# Mutating a nanobody against a bacterial SET domain methyltransferase

The target is a bacterial SET domain-containing protein-lysine N-methyltransferase.

Target sequence: MKSILSDKTEIRRSETEGVGTFAREDIKKGEMIYIRSGTLMTKKEAFYYKTADGYWPITDDYVLAATNEDEFKLQKVYVNHSCDANCGIRGEITLVAMRDIKKGEEITQDYGLLDNEEYSFKCNCGSKNCRGIVTGFDWKIEELQKKYYDYFASYLKEKITK

Starting nanobody, numbered sequentially along the chain: QVKLEESGGGLVQAGGSLRLSCAASEREVEDKSMAWFRQAPGAEREFVAVILWRSGKAYYADSVKGRFTISRDNAKVTVYLQMNNLKREDTAVYFCAVAKNEYLLRGPEDVAYWGQGTQVTVSS

Structure prediction before any mutation:
Amino acid sequence: MKSILSDKTEIRRSETEGVGTFAREDIKKGEMIYIRSGTLMTKKEAFYYKTADGYWPITDDYVLAATNEDEFKLQKVYVNHSCDANCGIRGEITLVAMRDIKKGEEITQDYGLLDNEEYSFKCNCGSKNCRGIVTGFDWKIEELQKKYYDYFASYLKEKITK
Amino acid sequence: QVKLEESGGGLVQAGGSLRLSCAASEREVEDKSMAWFRQAPGAEREFVAVILWRSGKAYYADSVKGRFTISRDNAKVTVYLQMNNLKREDTAVYFCAVAKNEYLLRGPEDVAYWGQGTQVTVSS
Repeated sequence: MKSILSDKTEIRRSETEGVGTFAREDIKKGEMIYIRSGTLMTKKEAFYYKTADGYWPITDDYVLAATNEDEFKLQKVYVNHSCDANCGIRGEITLVAMRDIKKGEEITQDYGLLDNEEYSFKCNCGSKNCRGIVTGFDWKIEELQKKYYDYFASYLKEKITK
Repeated sequence: QVKLEESGGGLVQAGGSLRLSCAASEREVEDKSMAWFRQAPGAEREFVAVILWRSGKAYYADSVKGRFTISRDNAKVTVYLQMNNLKREDTAVYFCAVAKNEYLLRGPEDVAYWGQGTQVTVSS
């Protein structure tokens, strides 16, 4: 099943960042940006199928991922990370605009709203408040919890409110 | 057709550090995951670390977590492995690898291109 991408967006290739998703017209706060598809499986099963770059976490142990390259091509979306993202998570599988987004702006997400797994990388998103190092445990940072409030994936919201 | 050139190996004392580099000859691999594997004498080649193309997320073997850091240069098709607090059991030939497809690279069967390897030797 193919992931659903809003017709208000377009994919552009960049020489510096590879590919990204951009607003082709103004998008209002609360509008759906995309709905993630995939086959529900454990993280261990997803590594067996070698689709980690196509992961979409549902719980600590379960993800949406692909079982082969054709599924991966249908499921993947091209939304880049930013430490000052303009989109957040609603429910488990939906990315929505957290504010009005102007035509021409890049659509971005913060992995801290979605991930709970051990990884890290040096971030080059360029935002003023870039964290420098992004980890798979950034949801635990109290400043991000305040900044993003209700836009965390549901399984993370449950952890934050406990 | 694609060539991977590792550098930065050598002899180092336990507790020391090394930085490995791997440059690809062709940009056709710039949109693929890149990894480091290693092979000790008499052992099978084992996964060390991978950096995913799109996200930039990095994953590590348990034996190197907290000590090794994989990174890449966005302007070049080059991947690095920063190895800190080296131990004798880290002694191995280290191989750069590029995945066959856009998939995560965790095992040798998933590799399209191997480097020739660079020796890392950790002395007491």

All structures and binding effects here are model predictions, not experimental findings.

## 1. Binder positions 59 and 104

The predicted effect of tyrosine 59 to valine with leucine 104 to methionine is that binding stays about the same. In CDR2, Tyr59 rests against target Phe47 and hydrogen-bonds to Glu117, whereas valine only grazes Lys50. In CDR3, methionine loosens the packing Leu104 had with target Phe47, Lys50 and Ala52. The binder shifts, and new contacts, including Arg54's with target Asp53 and Asn80, may compensate. The starting design remains the baseline.

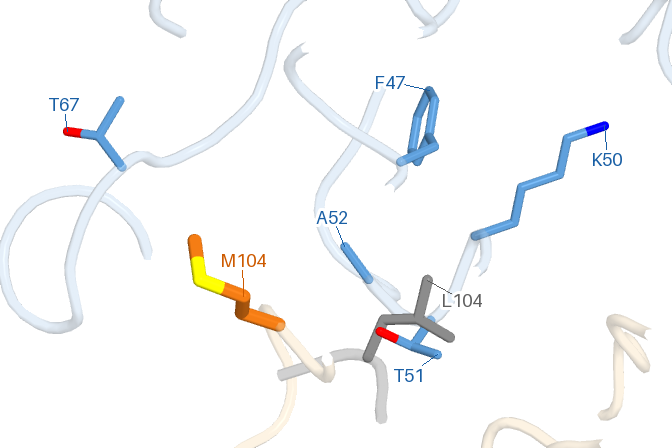
Leucine 104 to methionine near target Phe47, Lys50 and Ala52, with the old side chain gray, the new one orange and target residues blue. Throughout, dashed lines are the polar contacts of just the one model drawn; the text follows the consensus of the predictions, so the two can differ.

## 2. Binder positions 57 and 106

Relative to the baseline, the candidate with lysine 57 to tyrosine and arginine 106 to valine is predicted to bind worse. Lys57 lies against target Tyr111, Tyr119 and Phe121 and forms a salt bridge with Asp115, while Arg106 leans on target Phe47. The candidate cannot be placed reliably; the lost charge at 57 is one possible cause.

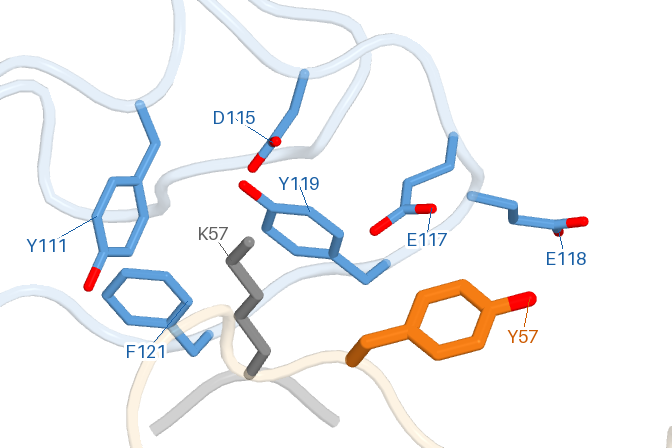
Lysine 57 to tyrosine near target Tyr111, Asp115, Tyr119 and Phe121.

## 3. Binder positions 55 and 106

Per the model, serine 55 to tryptophan with arginine 106 to tryptophan probably impairs recognition of the target. Ser55 hydrogen-bonds to target Asp53 and sits against Tyr111, where a large ring may not fit. However, the Arg106 side chain that meets target Phe47 is also replaced, and the binding geometry is too uncertain to assign blame.

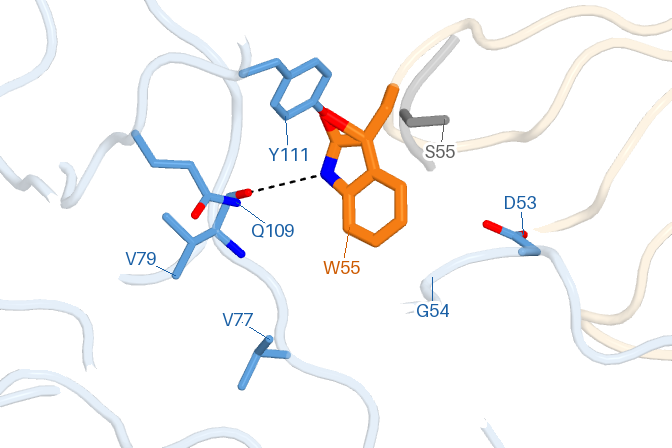
Serine 55 to tryptophan near target Asp53 and Tyr111.

## 4. Binder positions 58 and 59

For alanine 58 to valine with tyrosine 59 to leucine, the predicted binding outlook is negative. Ala58 only brushes target Tyr119 and Ser120, and leucine cannot reproduce Tyr59's hydrogen bond to target Glu117. No dependable arrangement emerges. Since candidate 1 tolerates losing Tyr59, that loss may not be the whole explanation.

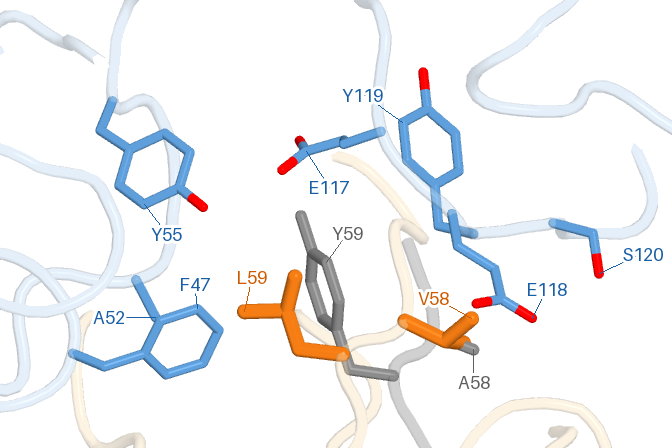
Alanine 58 to valine and tyrosine 59 to leucine near target Phe47, Glu117 and Ser120.

## 5. Binder position 57

Grafting lysine 57 to isoleucine onto the baseline is predicted to loosen its grip, and leaves its placement unclear. This mutation isolates Lys57. Lysine offers a flexible hydrocarbon stem to the target's aromatic rings and a positive tip to Asp115. Isoleucine, like tyrosine earlier, is uncharged, suggesting that hydrophobic surface alone is insufficient here.

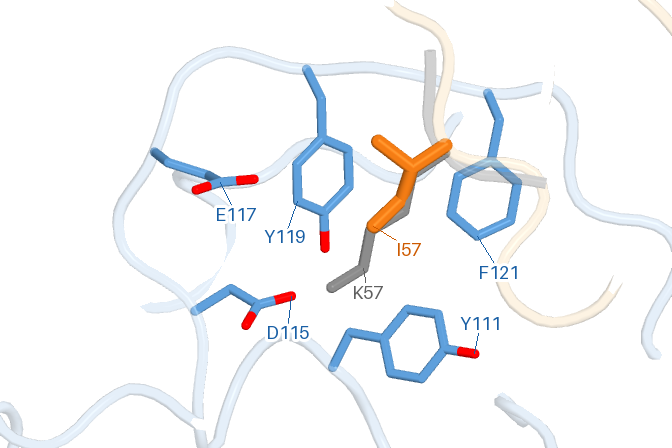
Lysine 57 to isoleucine near target Tyr111, Asp115 and Phe121.

## 6. Binder positions 53 and 59

One would expect the candidate with tryptophan 53 to lysine and tyrosine 59 to valine to bind more weakly than the baseline. Trp53 has only glancing contact with target Val19 and Asp53, and valine again removes the hydroxyl that reaches target Glu117. The model finds no convincing fit. Trp53 might support CDR2's shape, but it is not tested alone.

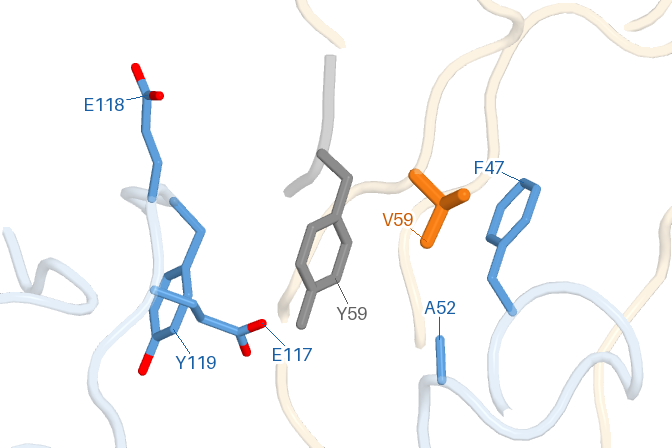
Tyrosine 59 to valine near target Phe47 and Glu117.

## 7. Binder positions 59 and 103

The predicted effect of tyrosine 59 to glutamine with tyrosine 103 to glutamate is weaker binding. Both rings go: one from target Phe47 and Glu117, the other from Lys50, Glu69 and Phe72. The new glutamate could be repelled by target Glu69, though no reliable structure confirms this.

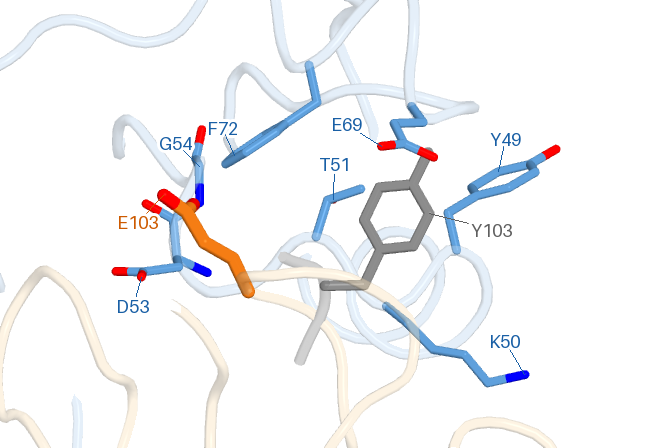
Tyrosine 103 to glutamate, laid onto the earlier design's pose, near target Lys50, Glu69 and Phe72.

## 8. Binder positions 55 and 102

Relative to the baseline, the candidate with serine 55 to threonine and glutamate 102 to tryptophan is predicted to bind better. Glu102 touches target Phe72 and pairs with Lys76. Tryptophan gives up that salt bridge but spreads across Tyr49, Thr51, Ala66, Thr67, Asn68, Glu69 and Phe72, and its backbone hydrogen-bonds to that of Ala52. Thr55 still meets target Tyr111 but lacks serine's bond to Asp53.

The binder shifts: Tyr103 leaves target Glu69 and Phe72, Arg27 reaches target Glu15, and Ala58 gains a backbone hydrogen bond with target Ser120. The broad tryptophan contact is a plausible contributor, although neither mutation is isolated. Both enter the baseline.

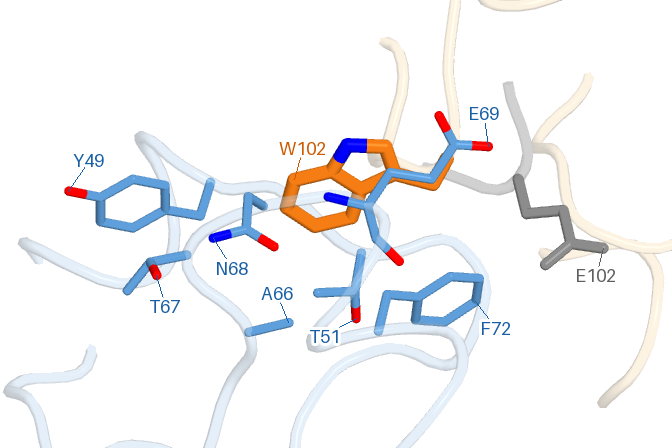
Glutamate 102 to tryptophan near target Thr51, Asn68, Glu69 and Phe72.

## 9. Binder positions 58 and 103

Per the model, alanine 58 to methionine with tyrosine 103 to phenylalanine probably impairs recognition severely. Ala58 now bonds backbone to backbone with target Ser120, and Tyr103 rests on target Lys50. A longer side chain at 58 might disturb that close approach, but the complex is too uncertain to exclude an effect of the missing hydroxyl at 103.

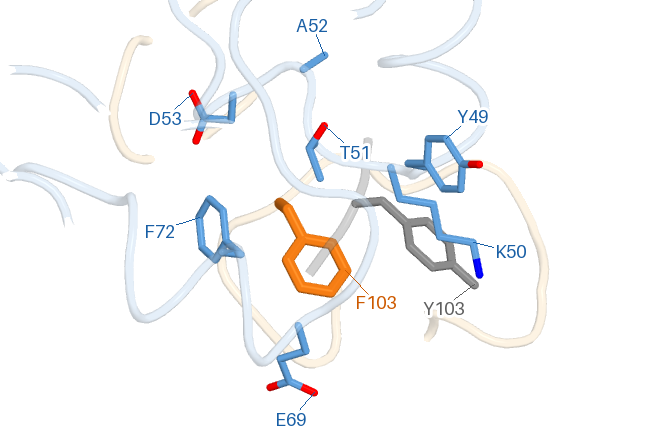
Tyrosine 103 to phenylalanine near target Tyr49, Lys50 and Thr51.

## 10. Binder position 103

For tyrosine 103 to arginine, the predicted binding outlook is positive. Both residues lie against target Lys50, so the contacts do not explain the gain. Arg103 joins the baseline.

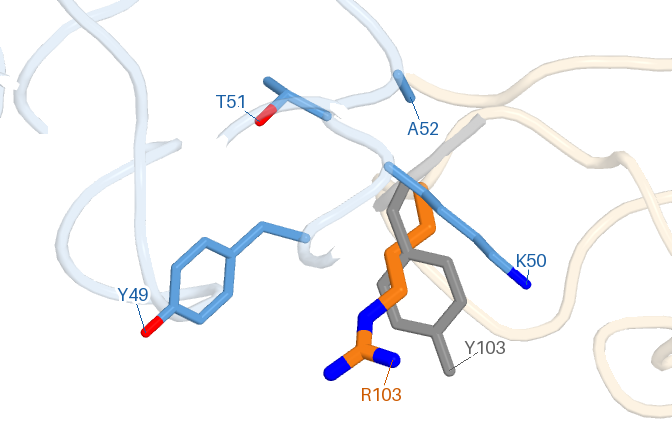
Tyrosine 103 to arginine near target Tyr49 and Lys50.

## 11. Binder positions 102 and 104

Grafting tryptophan 102 to glutamine and leucine 104 to threonine onto the baseline is predicted to loosen its grip greatly. Glutamine trades the ring's broad packing for a hydrogen bond to target Lys76. Thr104 touches target Ala52 but loses leucine's packing and backbone bond with Lys50. Binder Asp31, Leu52 and Arg54 also lose contacts, suggesting that these smaller polar residues anchor CDR3 poorly.

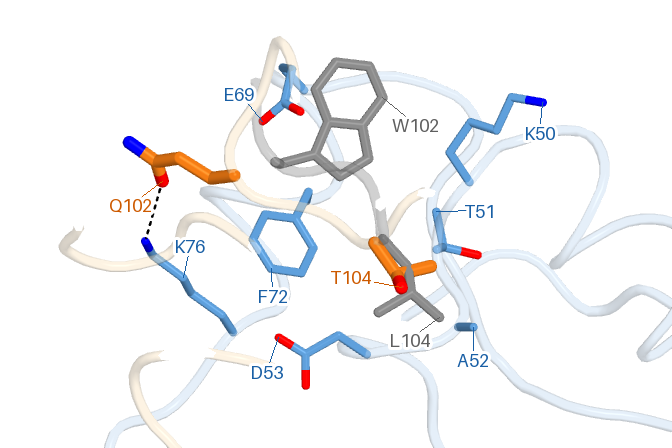
Tryptophan 102 to glutamine and leucine 104 to threonine near target Lys50, Phe72 and Lys76.

## 12. Binder positions 54 and 55

One would expect the candidate with arginine 54 to isoleucine and threonine 55 to leucine to bind far more weakly than the baseline. Arg54 contacts target Val19 and Tyr78, pairs with Asp53 and hydrogen-bonds to the Val77 backbone. Isoleucine can make neither polar interaction, and leucine may crowd the site by target Tyr111. The model cannot settle on a placement.

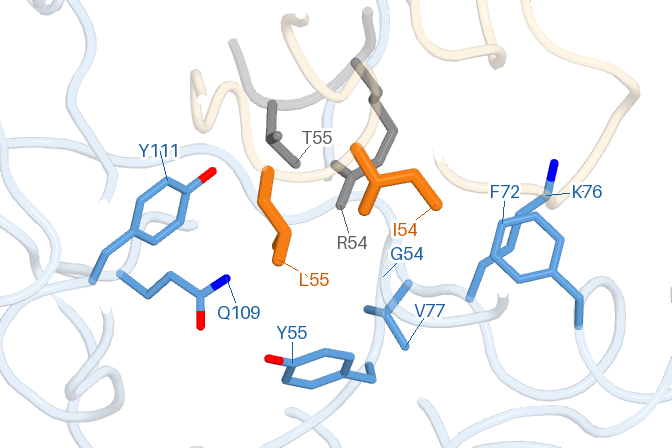
Arginine 54 to isoleucine and threonine 55 to leucine near target Val77 and Tyr111.

## 13. Binder position 55

The predicted effect of threonine 55 to alanine is much weaker binding. Threonine sits against target Tyr111, whereas alanine only skims it, Asp53 and Phe121. Smallness is apparently not enough: threonine's extra volume, its hydroxyl, or both seem to matter.

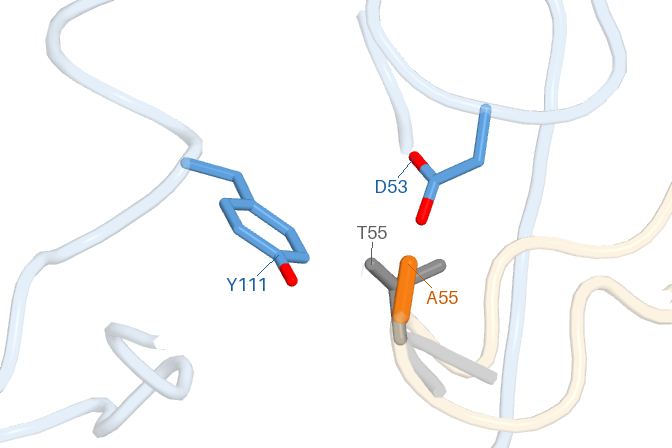
Threonine 55 to alanine near target Asp53 and Tyr111.

## 14. Binder positions 101 and 104

Relative to the baseline, the candidate with asparagine 101 to aspartate and leucine 104 to isoleucine is predicted to bind better. Asn101 only grazes target Glu69, and aspartate has no lasting target contact. Ile104 preserves leucine's packing and backbone bond with target Lys50. These contacts reveal neither the reason nor which mutation helps. Both are carried forward.

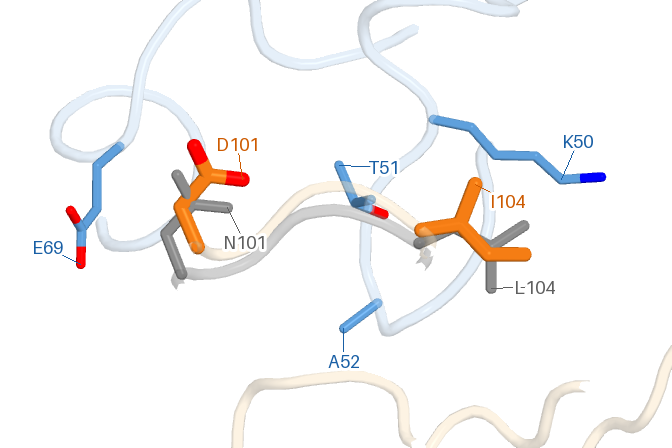
Asparagine 101 to aspartate and leucine 104 to isoleucine near target Lys50 and Glu69.

## 15. Binder positions 52 and 103

Per the model, leucine 52 to alanine with arginine 103 to isoleucine probably impairs recognition. Shortening Leu52 removes most of its packing with target Ala52 and Asp53. Ile103 meets target Lys50 more fully than arginine now does, and Ile104 gains target Thr51. However, binder Asp31 leaves target Phe72, and Asp101 approaches the like-charged target Glu69. These costs may outweigh the added packing.

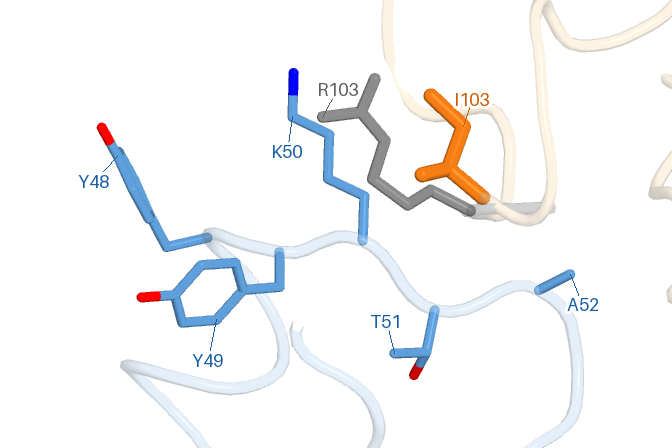
Arginine 103 to isoleucine near target Tyr49, Lys50 and Thr51.

## 16. Binder positions 31 and 58

For aspartate 31 to tyrosine with alanine 58 to tyrosine, the predicted binding outlook is strongly negative. Asp31, in CDR1, touches target Phe72 and forms a salt bridge with Lys76, which tyrosine cannot do. The second ring may obstruct the backbone pairing with target Ser120. With no trustworthy geometry, either explanation remains possible.

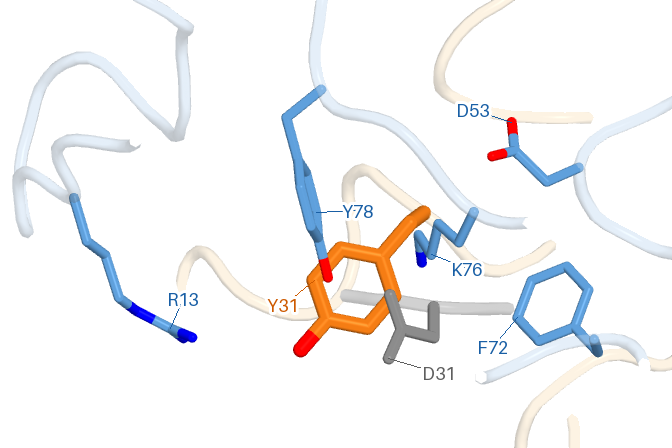
Aspartate 31 to tyrosine near target Phe72 and Lys76.

## 17. Binder positions 31 and 55

Grafting aspartate 31 to serine and threonine 55 to isoleucine onto the baseline is predicted to loosen its grip sharply. Serine loses target Phe72 and Lys76 and merely brushes Ala52. Thr55 touches the target only lightly in this baseline; isoleucine presses on target Asp53, putting hydrocarbon beside a charge. Binder Tyr59 also loses target Glu118. The missing salt bridge and missing hydroxyl could both contribute.

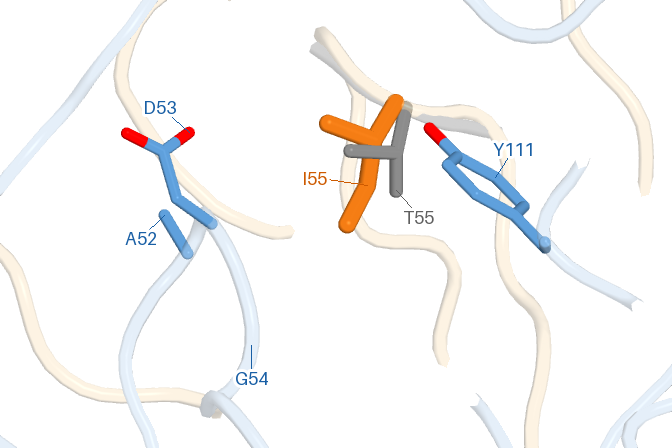
Threonine 55 to isoleucine near target Asp53 and Tyr111.

## 18. Binder position 102

One would expect the tryptophan 102 to phenylalanine candidate to bind about as tightly as the baseline. Phenylalanine keeps target Thr51, Ala66, Asn68, Glu69 and Phe72, losing only Thr67. This suggests that the patch accepts either aromatic ring. The baseline retains tryptophan.

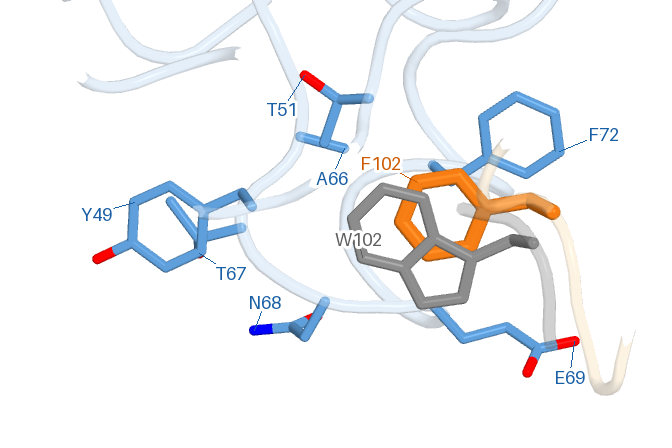
Tryptophan 102 to phenylalanine near target Thr51, Thr67, Glu69 and Phe72.

## The resulting design and the target's preferences

Candidate 14 is the overall best, carrying Thr55, Asp101, Trp102, Arg103 and Ile104. It is predicted to bind far better than the start, with moderate confidence in the modelled interface.

Final sequence: QVKLEESGGGLVQAGGSLRLSCAASEREVEDKSMAWFRQAPGAEREFVAVILWRTGKAYYADSVKGRFTISRDNAKVTVYLQMNNLKREDTAVYFCAVAKDWRILRGPEDVAYWGQGTQVTVSS

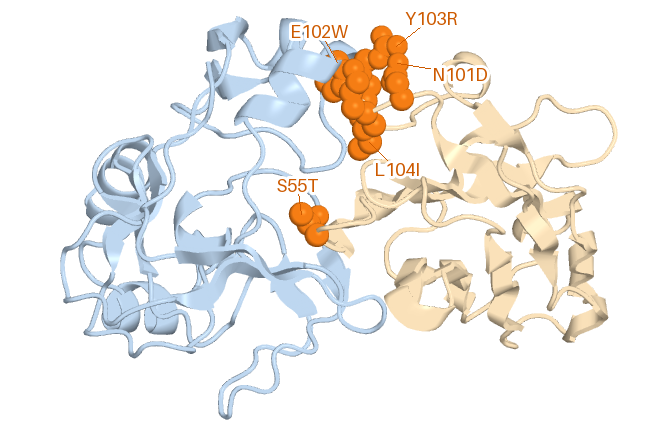
The final complex, with the target pale blue, the binder pale orange and side chains that differ from the start as orange spheres.

In CDR3, the predictions favor an aromatic residue at 102, covering target Thr51 and the patch from Ala66 to Phe72, and a branched hydrophobic residue at 104 beside target Lys50. Arginine is preferred to tyrosine at 103 for unclear reasons, and Arg106 maintains contact with target Phe47.

In CDR2, they favor lysine at 57, reaching past aromatic rings to target Asp115, and a small hydroxyl-bearing residue at 55 near target Tyr111. Evidence from paired mutations also supports keeping Leu52 for packing, Arg54 opposite target Asp53, a small Ala58 beside target Ser120, and CDR1's Asp31 opposite target Lys76. Tyr59 bonds to target Glu117, though one candidate manages without it.

The predictions discourage removing the charges at 31, 54 and 57, enlarging 58, placing alanine or bulky hydrophobic residues at 55, and making 102 and 104 smaller and polar together.